Biochemist: The target is a flavin reductase like domain-containing protein from Bacillota: MNFEEINLKELDFNPFKKVDDWALLTAGTRDEFNMMTVTGVMCGKFFLKPMIQVYAHPDRYTYEFLKDSDYFTVSFFDIPHHPALQVCGKVHGNECDKVAESGLHPIPFENTVIFEEAKMIFVCKKVYHTDVEKENFDSQELFKEYYKDMSTFHTIFLGQIEKALVRNDN

The starting nanobody, numbered sequentially along its chain, is: QLQLVESGGGLVQAGGSLRLSCTASGSIDFGGWFRQGPGKEREFVAYIFMSDGTTYYADSVKGRFTISRDNAKNTLYLQMNSLKSEDTAVYYCAAARNTLNGPILVWGKGTRVTVSS

The predicted pose of the binder on its target:
């Protein structure tokens, strides 16, 4: 396995670059897992600990794995892997074998799954979740832009970053 | 529905130049080209980000190819100089748009580029 653990303060990571917004969100264990591509993540300190925030809509297959798992991983890839990430971004991921169709190689890692092709991986313990609620929007413009005709909304999952892994390419 | 219109392929002699273009029917966040040569798998060529113009190139084309964009026209350009026979391929434009429900990546139909010796 060509990954090494790195100190979070030493990461060369800018979450505002649009290339770096695409990530693979993975939940479950070696025996049963699922993954989905997400556009953008939030990271920083929350509850005085290093955190990452992701979101998933209940109609995504990976959602059930996120609800049932204590851990999830967030993996970032170089540009040549974007076609594989598109495969993993399909809403109905249970209609195809995402691993086979994407060509990505899953590797068991502790209580999680990581991918050999990833450049950088956050291994996260799920510590909190909350549903997006219509009543909680202070910006009606934002609500109308994304949710005005919807009856179900995303769930926000907060993970404490326990490990950051970076691929050793030499 | 995001759609792409490609142009600019053709037959050219080694050492020559071609310019590819790709116009999207709406806004995109980034895009570029992949190519597939005879008997080979599709490979990355170049990408550009519409917001800040940041570019990425495959090692095999660095210094010879230049990708650029025109945000007002939702258009990408690939200037291909010093062409070699190994650049012969079908070139596919790829364009991406980020959404809350995941990324959308759309592919063009491809444009054939043939480099003769």
């Amino acid at each position: 396995m060509n990954f090494e653990e790195i100190n979070l303060k030493e990461l060369d990571f800018n979450p505002f670059k649009k290339v770096d917004d695409w990530a693979l969100l993975t939940a479950g264990t070696r025996d049963e897992f699922n993954m989905m591509t997400v556009t953008g993540v939030m990271c920083g300190k929350f509850f005085l600990k290093p955190m990452i925030q992701v979101y998933a809509h209940p109609d995504r297959y990976t959602y059930e794995f996120l609800k049932d798992s204590d851990y999830f991983t967030v993996s970032f890839f170089d540009i040549p892997h974007h076609p594989a990430l598109q495969v993993c971004g399909k809403v109905h991921g249970n209609e195809c074998d995402k691993v086979a169709e994407s060509g990505l190689h899953p590797i068991p890692f502790e209580n999680t799954v990581i991918f050999e092709e990833a450049k950088m991986i956050f291994v996260c313990k799920k510590v909190y979740h909350t549903d997006v609620e219509k009543e909680n929007f202070d910006s009606q413009e934002l609500f109308k832009e994304y949710y005005k005709d919807m009856s179900t909304f995303h769930t926000i999952f907060l993970g404490q970053i326990e490990k950051a892994l970076v691929r050793n390419d030499n | 529905q995001l759609q792409l219109v490609e142009s600019g392929g053709g037959l050219v002699q080694a050492g020559g130049s071609l310019r590819l273009s790709c116009t999207a029917s709406g806004s995109i966040d980034f895009g570029g080209w992949f190519r597939q040569g005879p008997g080979k798998e599709r490979e990355f060529v170049a990408y550009i980000f519409m917001s800040d113009g940041t570019t990425y190139y495959a090692d095999s084309v660095k210094g010879r190819f230049t990708i650029s964009r025109d945000n007002a026209k939702n258009t990408l350009y690939l200037q291909m100089n010093s062409l070699k026979s190994e650049d012969t391929a079908v070139y596919y434009c790829a364009a991406a748009r980020n959404t809350l429900n995941g990324p959308i990546l759309v592919w063009g139909k491809g444009t054939r580029v043939t480099v003769s010796s």

Structural biologist: All structures and binding effects here are computed, and none is measured.

Biochemist: What does Leu100→Lys do to the binder?

Structural biologist: Leu100 rests against the target's Tyr55, Tyr146 and His154, with a backbone hydrogen bond to His154. The design ranks about level with the start, which remains our reference, the best so far. Lysine contacts target Tyr146 and Met150 and bonds to the Tyr146 backbone, but leaves Tyr55 and His154, while binder Thr99 loses its backbone bond to target Thr39. The gains and losses may cancel.

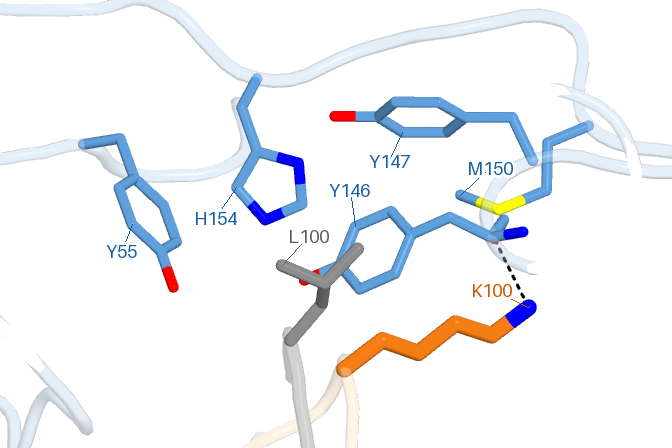
Leu100→Lys near target Tyr55, Tyr146, Met150 and His154, with the old side chain gray, the new one orange and target residues blue. Only one of the repeated predictions is pictured each time, with dashes for its possible hydrogen bonds; a bond that most other predictions lack is treated as absent in the text.

Biochemist: And Tyr47→Trp?

Structural biologist: Binder Tyr47 lies against the target's helical residues Ile79 and His82. The prediction is essentially unchanged, so tyrosine stays. Tryptophan touches only Ile79, where its broader ring perhaps makes up for losing His82.

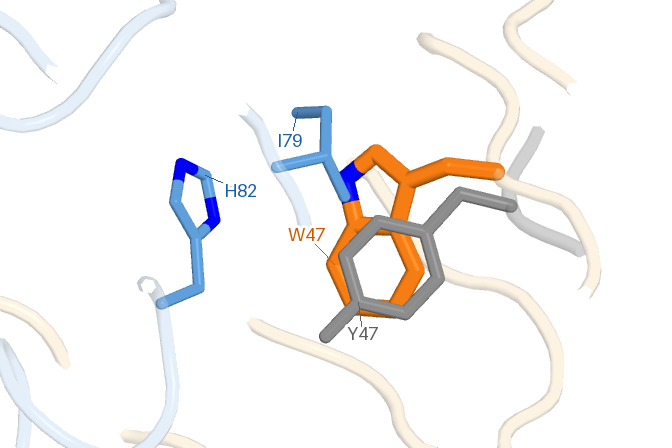
Tyr47→Trp beside target Ile79 and His82.

Biochemist: How does Leu105→Met fare?

Structural biologist: Binder Leu105 touches target Trp22 and Gln86. This design ranks higher and becomes the reference. Methionine keeps both partners, reaches target His82 and adds a backbone hydrogen bond with Gln86. Its flexible, unbranched chain probably fits this surface more easily.

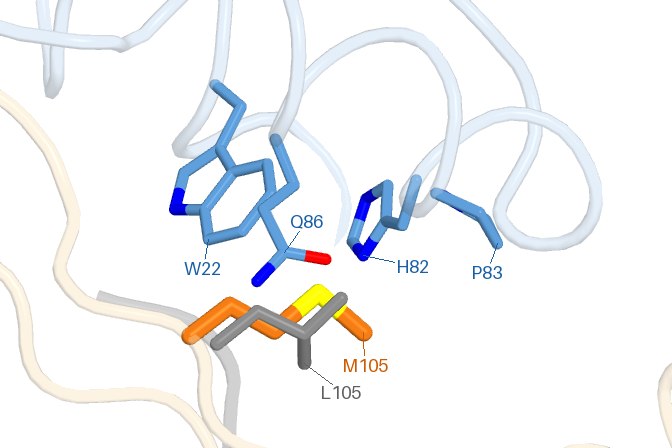
Leu105→Met among target Trp22, His82 and Gln86.

Biochemist: With Met105 in place, what about Pro103→Met?

Structural biologist: Binder Pro103 sits against target Trp22, Thr37 and Thr39. The substitution brings a large predicted loss. Methionine keeps Trp22 but trades the threonines for target Leu85 and Gln86, and binder Tyr47 and Met105 lose contact with target His82. The compact proline ring may both fit that spot and brace the binder's loop.

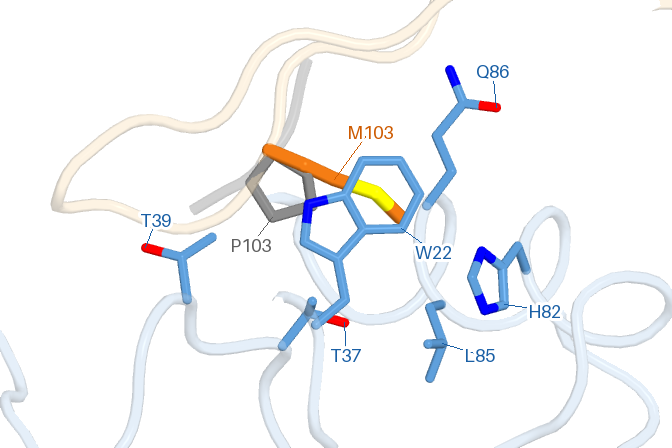
Pro103→Met with target Trp22, Thr37, Thr39, Leu85 and Gln86.

Biochemist: What happens with Phe30→Gln?

Structural biologist: Binder Phe30 leans on target Trp22 and His82. Glutamine comes out ahead in the prediction and joins Met105 in the reference. It still touches Trp22, and it hydrogen-bonds to His82 and the backbone of target Asp20. Elsewhere in the binder, Tyr47 gains a bond to His82, Ser51 bonds to Asp20 and Phe49 settles against target Ile79, though Met105 leaves His82. This polar network plausibly suits the site better than a ring unable to join it.

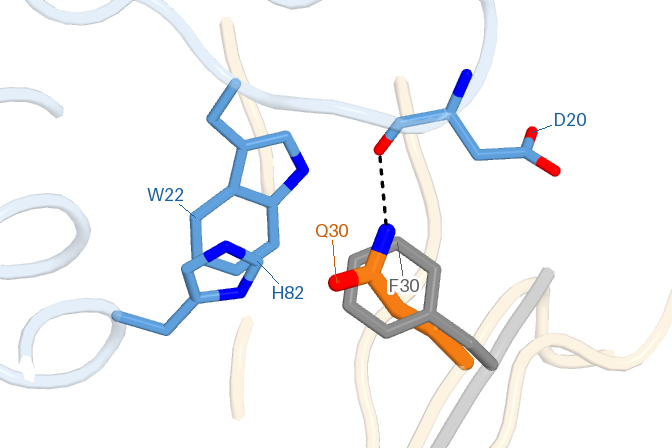
Phe30→Gln beside target Asp20, Trp22 and His82.

Biochemist: And Tyr47→Phe on that reference?

Structural biologist: Binder Tyr47 now touches target Ile79 and His82 and hydrogen-bonds to the histidine. Phenylalanine ranks lower. Only the Ile79 contact survives, which suggests that the hydroxyl helps by engaging His82.

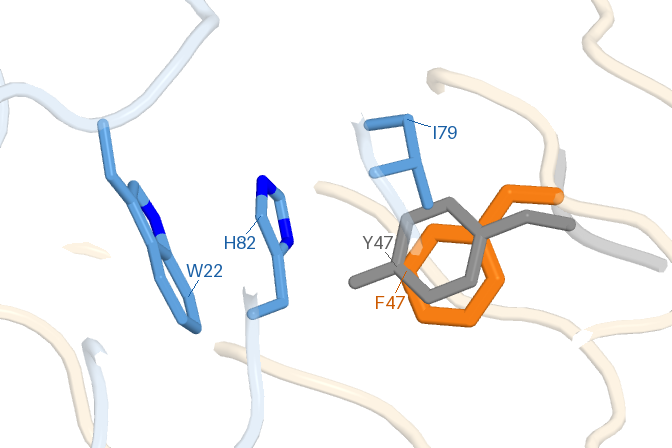
Tyr47→Phe near target Ile79 and His82.

Biochemist: What does Phe49→Asn do?

Structural biologist: Binder Phe49 covers target Asp20 and Ile79. The design is expected to be a much weaker binder. Asparagine only grazes Asp20, and the hydrogen bonds from binder Gln30 and Tyr47 to target His82 disappear, as does that from binder Ser51 to Asp20. The ring seems to support its polar neighbours as well as filling space.

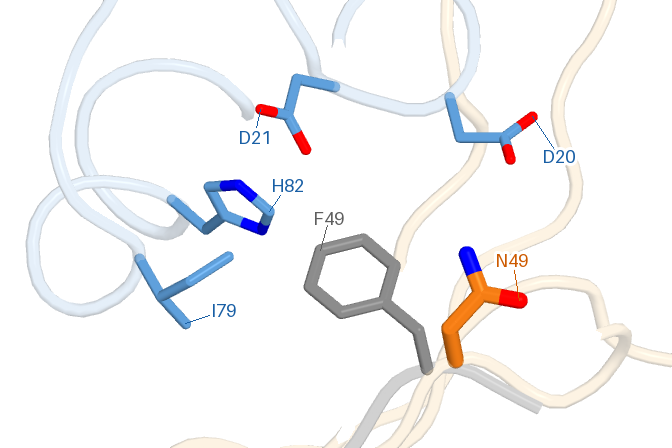
Phe49→Asn with target Asp20, Ile79 and His82.

Biochemist: How about Asn101→Pro?

Structural biologist: Binder Asn101 makes a backbone hydrogen bond with target Arg60. Proline underperforms in silico. That bond persists, so the contacts don't explain the loss.

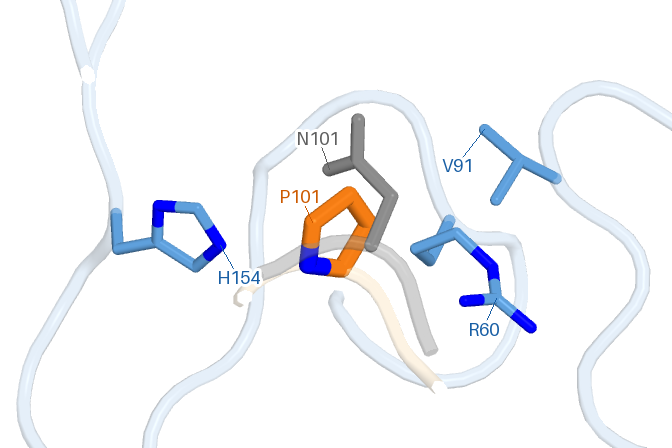
Asn101→Pro near target Arg60, Val91 and His154.

Biochemist: What comes of Ala96→Trp?

Structural biologist: Binder Ala96 touches Trp22, on a target loop. The design falls far behind in the prediction. The new ring also touches Trp22, and binder Leu100 gains target Tyr147, but the binder's Met105, Trp107 and Ser51 lose the target's Trp22, Pro83 and Asp20, respectively. The added bulk probably pushes neighbours off their partners.

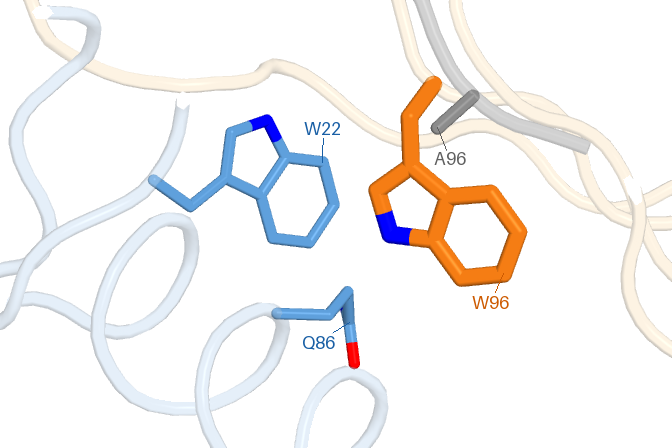
Ala96→Trp beside target Trp22 and Gln86.

Biochemist: And Phe49→Arg?

Structural biologist: The binder's phenylalanine spans target Ile79 and the acidic Asp20. Arginine ranks much lower. It forms salt bridges with target Asp20 and Asp21, but gives up Ile79, and binder Tyr47 loses its bond to target His82. Pairing charges on a loop apparently cannot replace the ring's nonpolar contact, which asparagine also lacks.

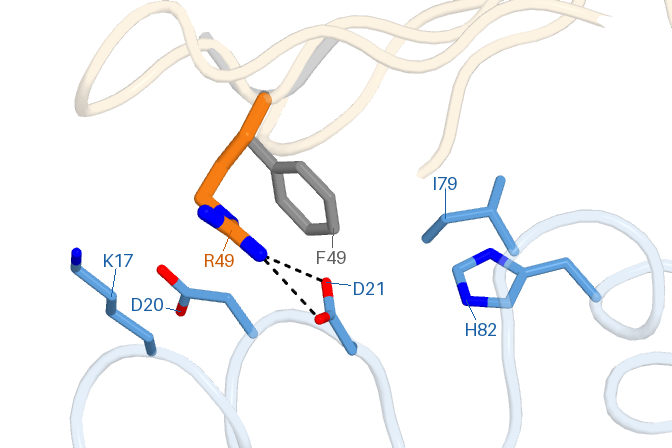
Phe49→Arg among target Asp20, Asp21, Ile79 and His82.

Biochemist: Where does Met105→Arg land?

Structural biologist: Binder Met105 contacts target Trp22 and Gln86, with a backbone hydrogen bond to the latter. The result is a predicted loss. Arginine keeps both partners and bonds to the Gln86 backbone, and the binder's Leu100 and Trp107 even gain contacts. However, binder Gln30 loses its bond to target His82. That, or the cost of partly burying a charge, may be responsible.

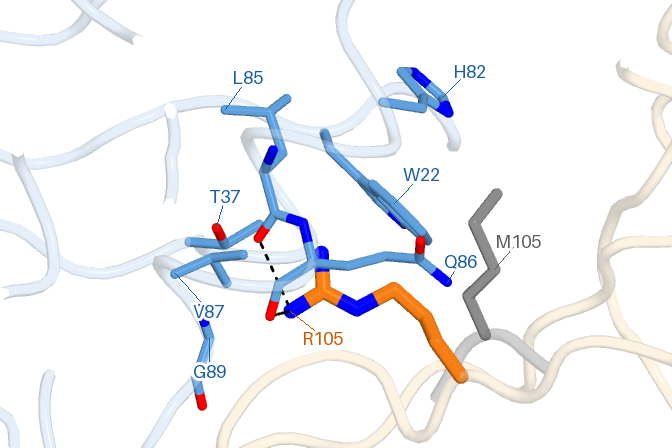
Met105→Arg with target Trp22, His82 and Gln86.

Biochemist: What about Tyr47→Ser?

Structural biologist: The binder's tyrosine meets target Ile79 and bonds to target His82. With serine, much weaker binding is predicted. The short side chain scarcely reaches Ile79 and misses His82, while binder Gln30 loses its hold on target Asp20 and Trp22. Removing the ring seems to loosen the adjoining patch too.

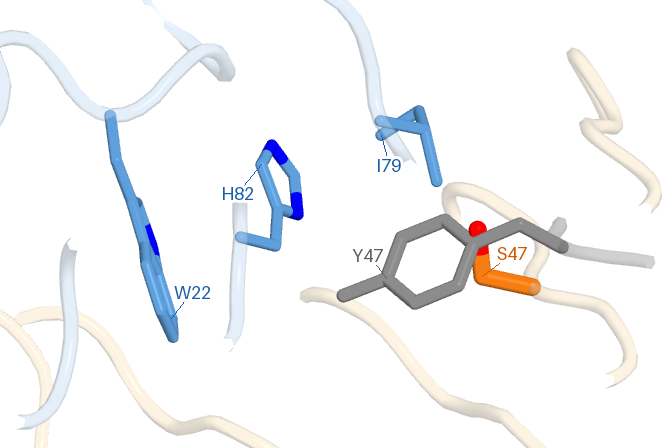
Tyr47→Ser near target Trp22, Ile79 and His82.

Biochemist: And Tyr47→Pro?

Structural biologist: The same contacts with target Ile79 and His82 are at stake. This design underperforms heavily in silico. Proline touches only Ile79, and the binder sits differently: its Phe44 leaves target Ile79 and Pro80, and its Met105 leaves target Trp22, although its Phe49, Tyr56 and Leu100 find new contacts. Proline may distort the nanobody strand that supports this face.

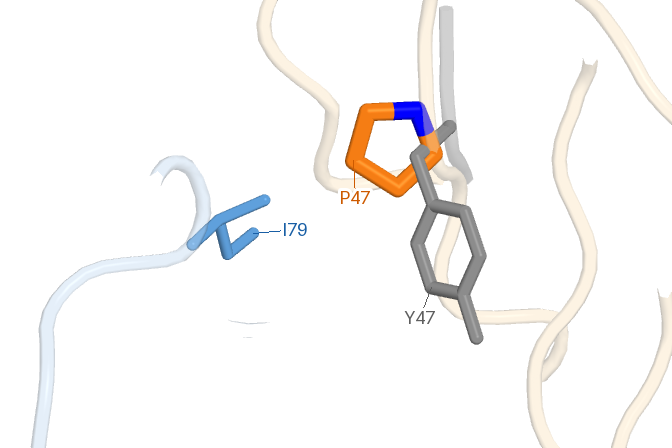
Tyr47→Pro beside target Ile79, with the old binder overlaid on the new pose.

Biochemist: How does Ser51→Asn compare?

Structural biologist: Binder Ser51 hydrogen-bonds to target Asp20. The ranking hardly moves, and the reference keeps serine. Asparagine bonds to the same partner, so either small polar residue appears adequate.

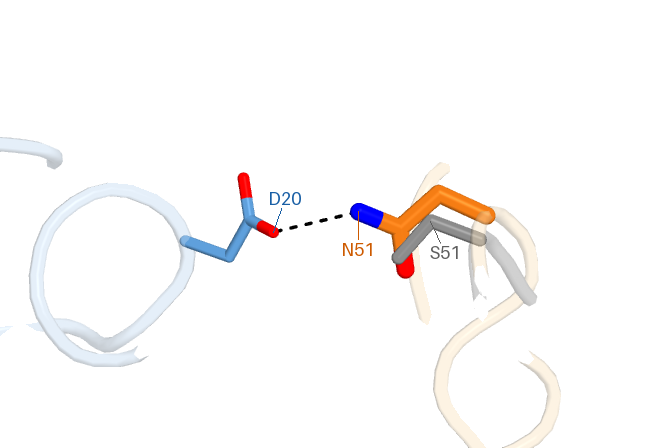
Ser51→Asn beside target Asp20.

Biochemist: What happens with Pro103→Trp?

Structural biologist: The binder's proline nestles against target Trp22, Thr37 and Thr39. Tryptophan ranks far below the reference. It keeps Trp22 and Thr37 and reaches target Asp20, but loses Thr39. Nearby hydrogen bonds switch target partners, binder Gln30 going from His82 to Trp22 and binder Asn98 from Trp22 to Thr39. As with methionine, a larger residue without proline's backbone constraint probably disturbs a close fit.

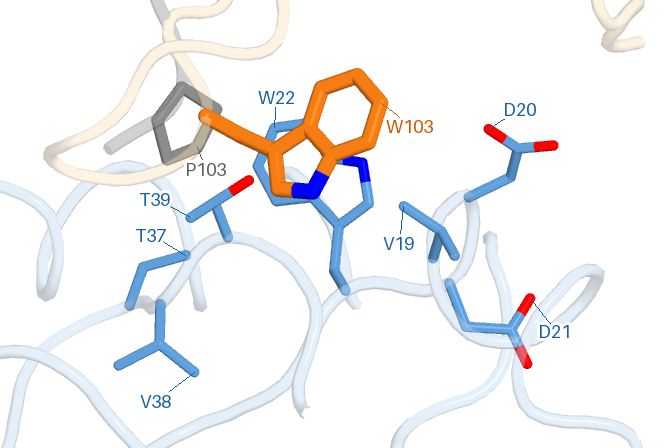
Pro103→Trp among target Asp20, Trp22, Thr37 and Thr39.

Biochemist: Which design is best overall?

Structural biologist: Phe30→Gln + Leu105→Met, which ranks far higher than the start, with moderate confidence in its predicted interface: QLQLVESGGGLVQAGGSLRLSCTASGSIDQGGWFRQGPGKEREFVAYIFMSDGTTYYADSVKGRFTISRDNAKNTLYLQMNSLKSEDTAVYYCAAARNTLNGPIMVWGKGTRVTVSS

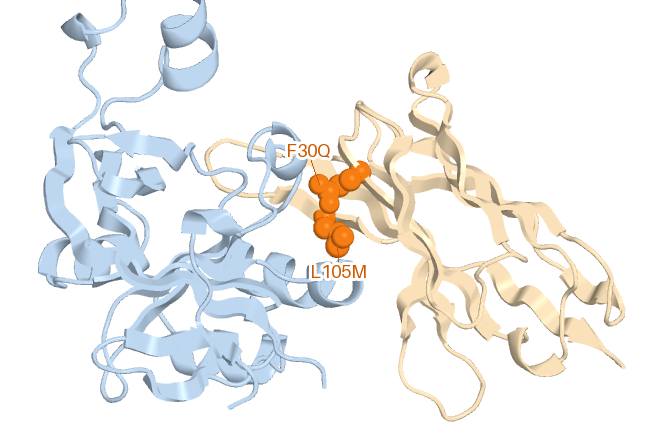
The final complex, with the target pale blue, the binder pale orange and the side chains from Phe30→Gln + Leu105→Met as orange spheres.

Biochemist: So what does this target want from a binder?

Structural biologist: The predictions favor a snug fit around target Trp22, with the binder supplying a small Ala96, a rigid Pro103, a flexible, uncharged Met105 and a hydrogen bond from Asn98. Along the target's helical Ile79, Pro80 and Pro83, they favor aromatic cover. Binder Tyr47 and Phe49 matter here, while Phe34, Phe44, Tyr56 and Trp107 make contacts that no substitution tests.

Target Asp20 and His82 are best served by neutral hydrogen-bonding partners on the binder: glutamine at 30, the tyrosine hydroxyl at 47, and serine or asparagine at 51. Binder position 100 accepts leucine or lysine.

The predictions argue against bulk at binder positions 96 and 103, losing the ring at 47 or 49, proline at 101, and arginine at 49 or 105, even where it offers a salt bridge.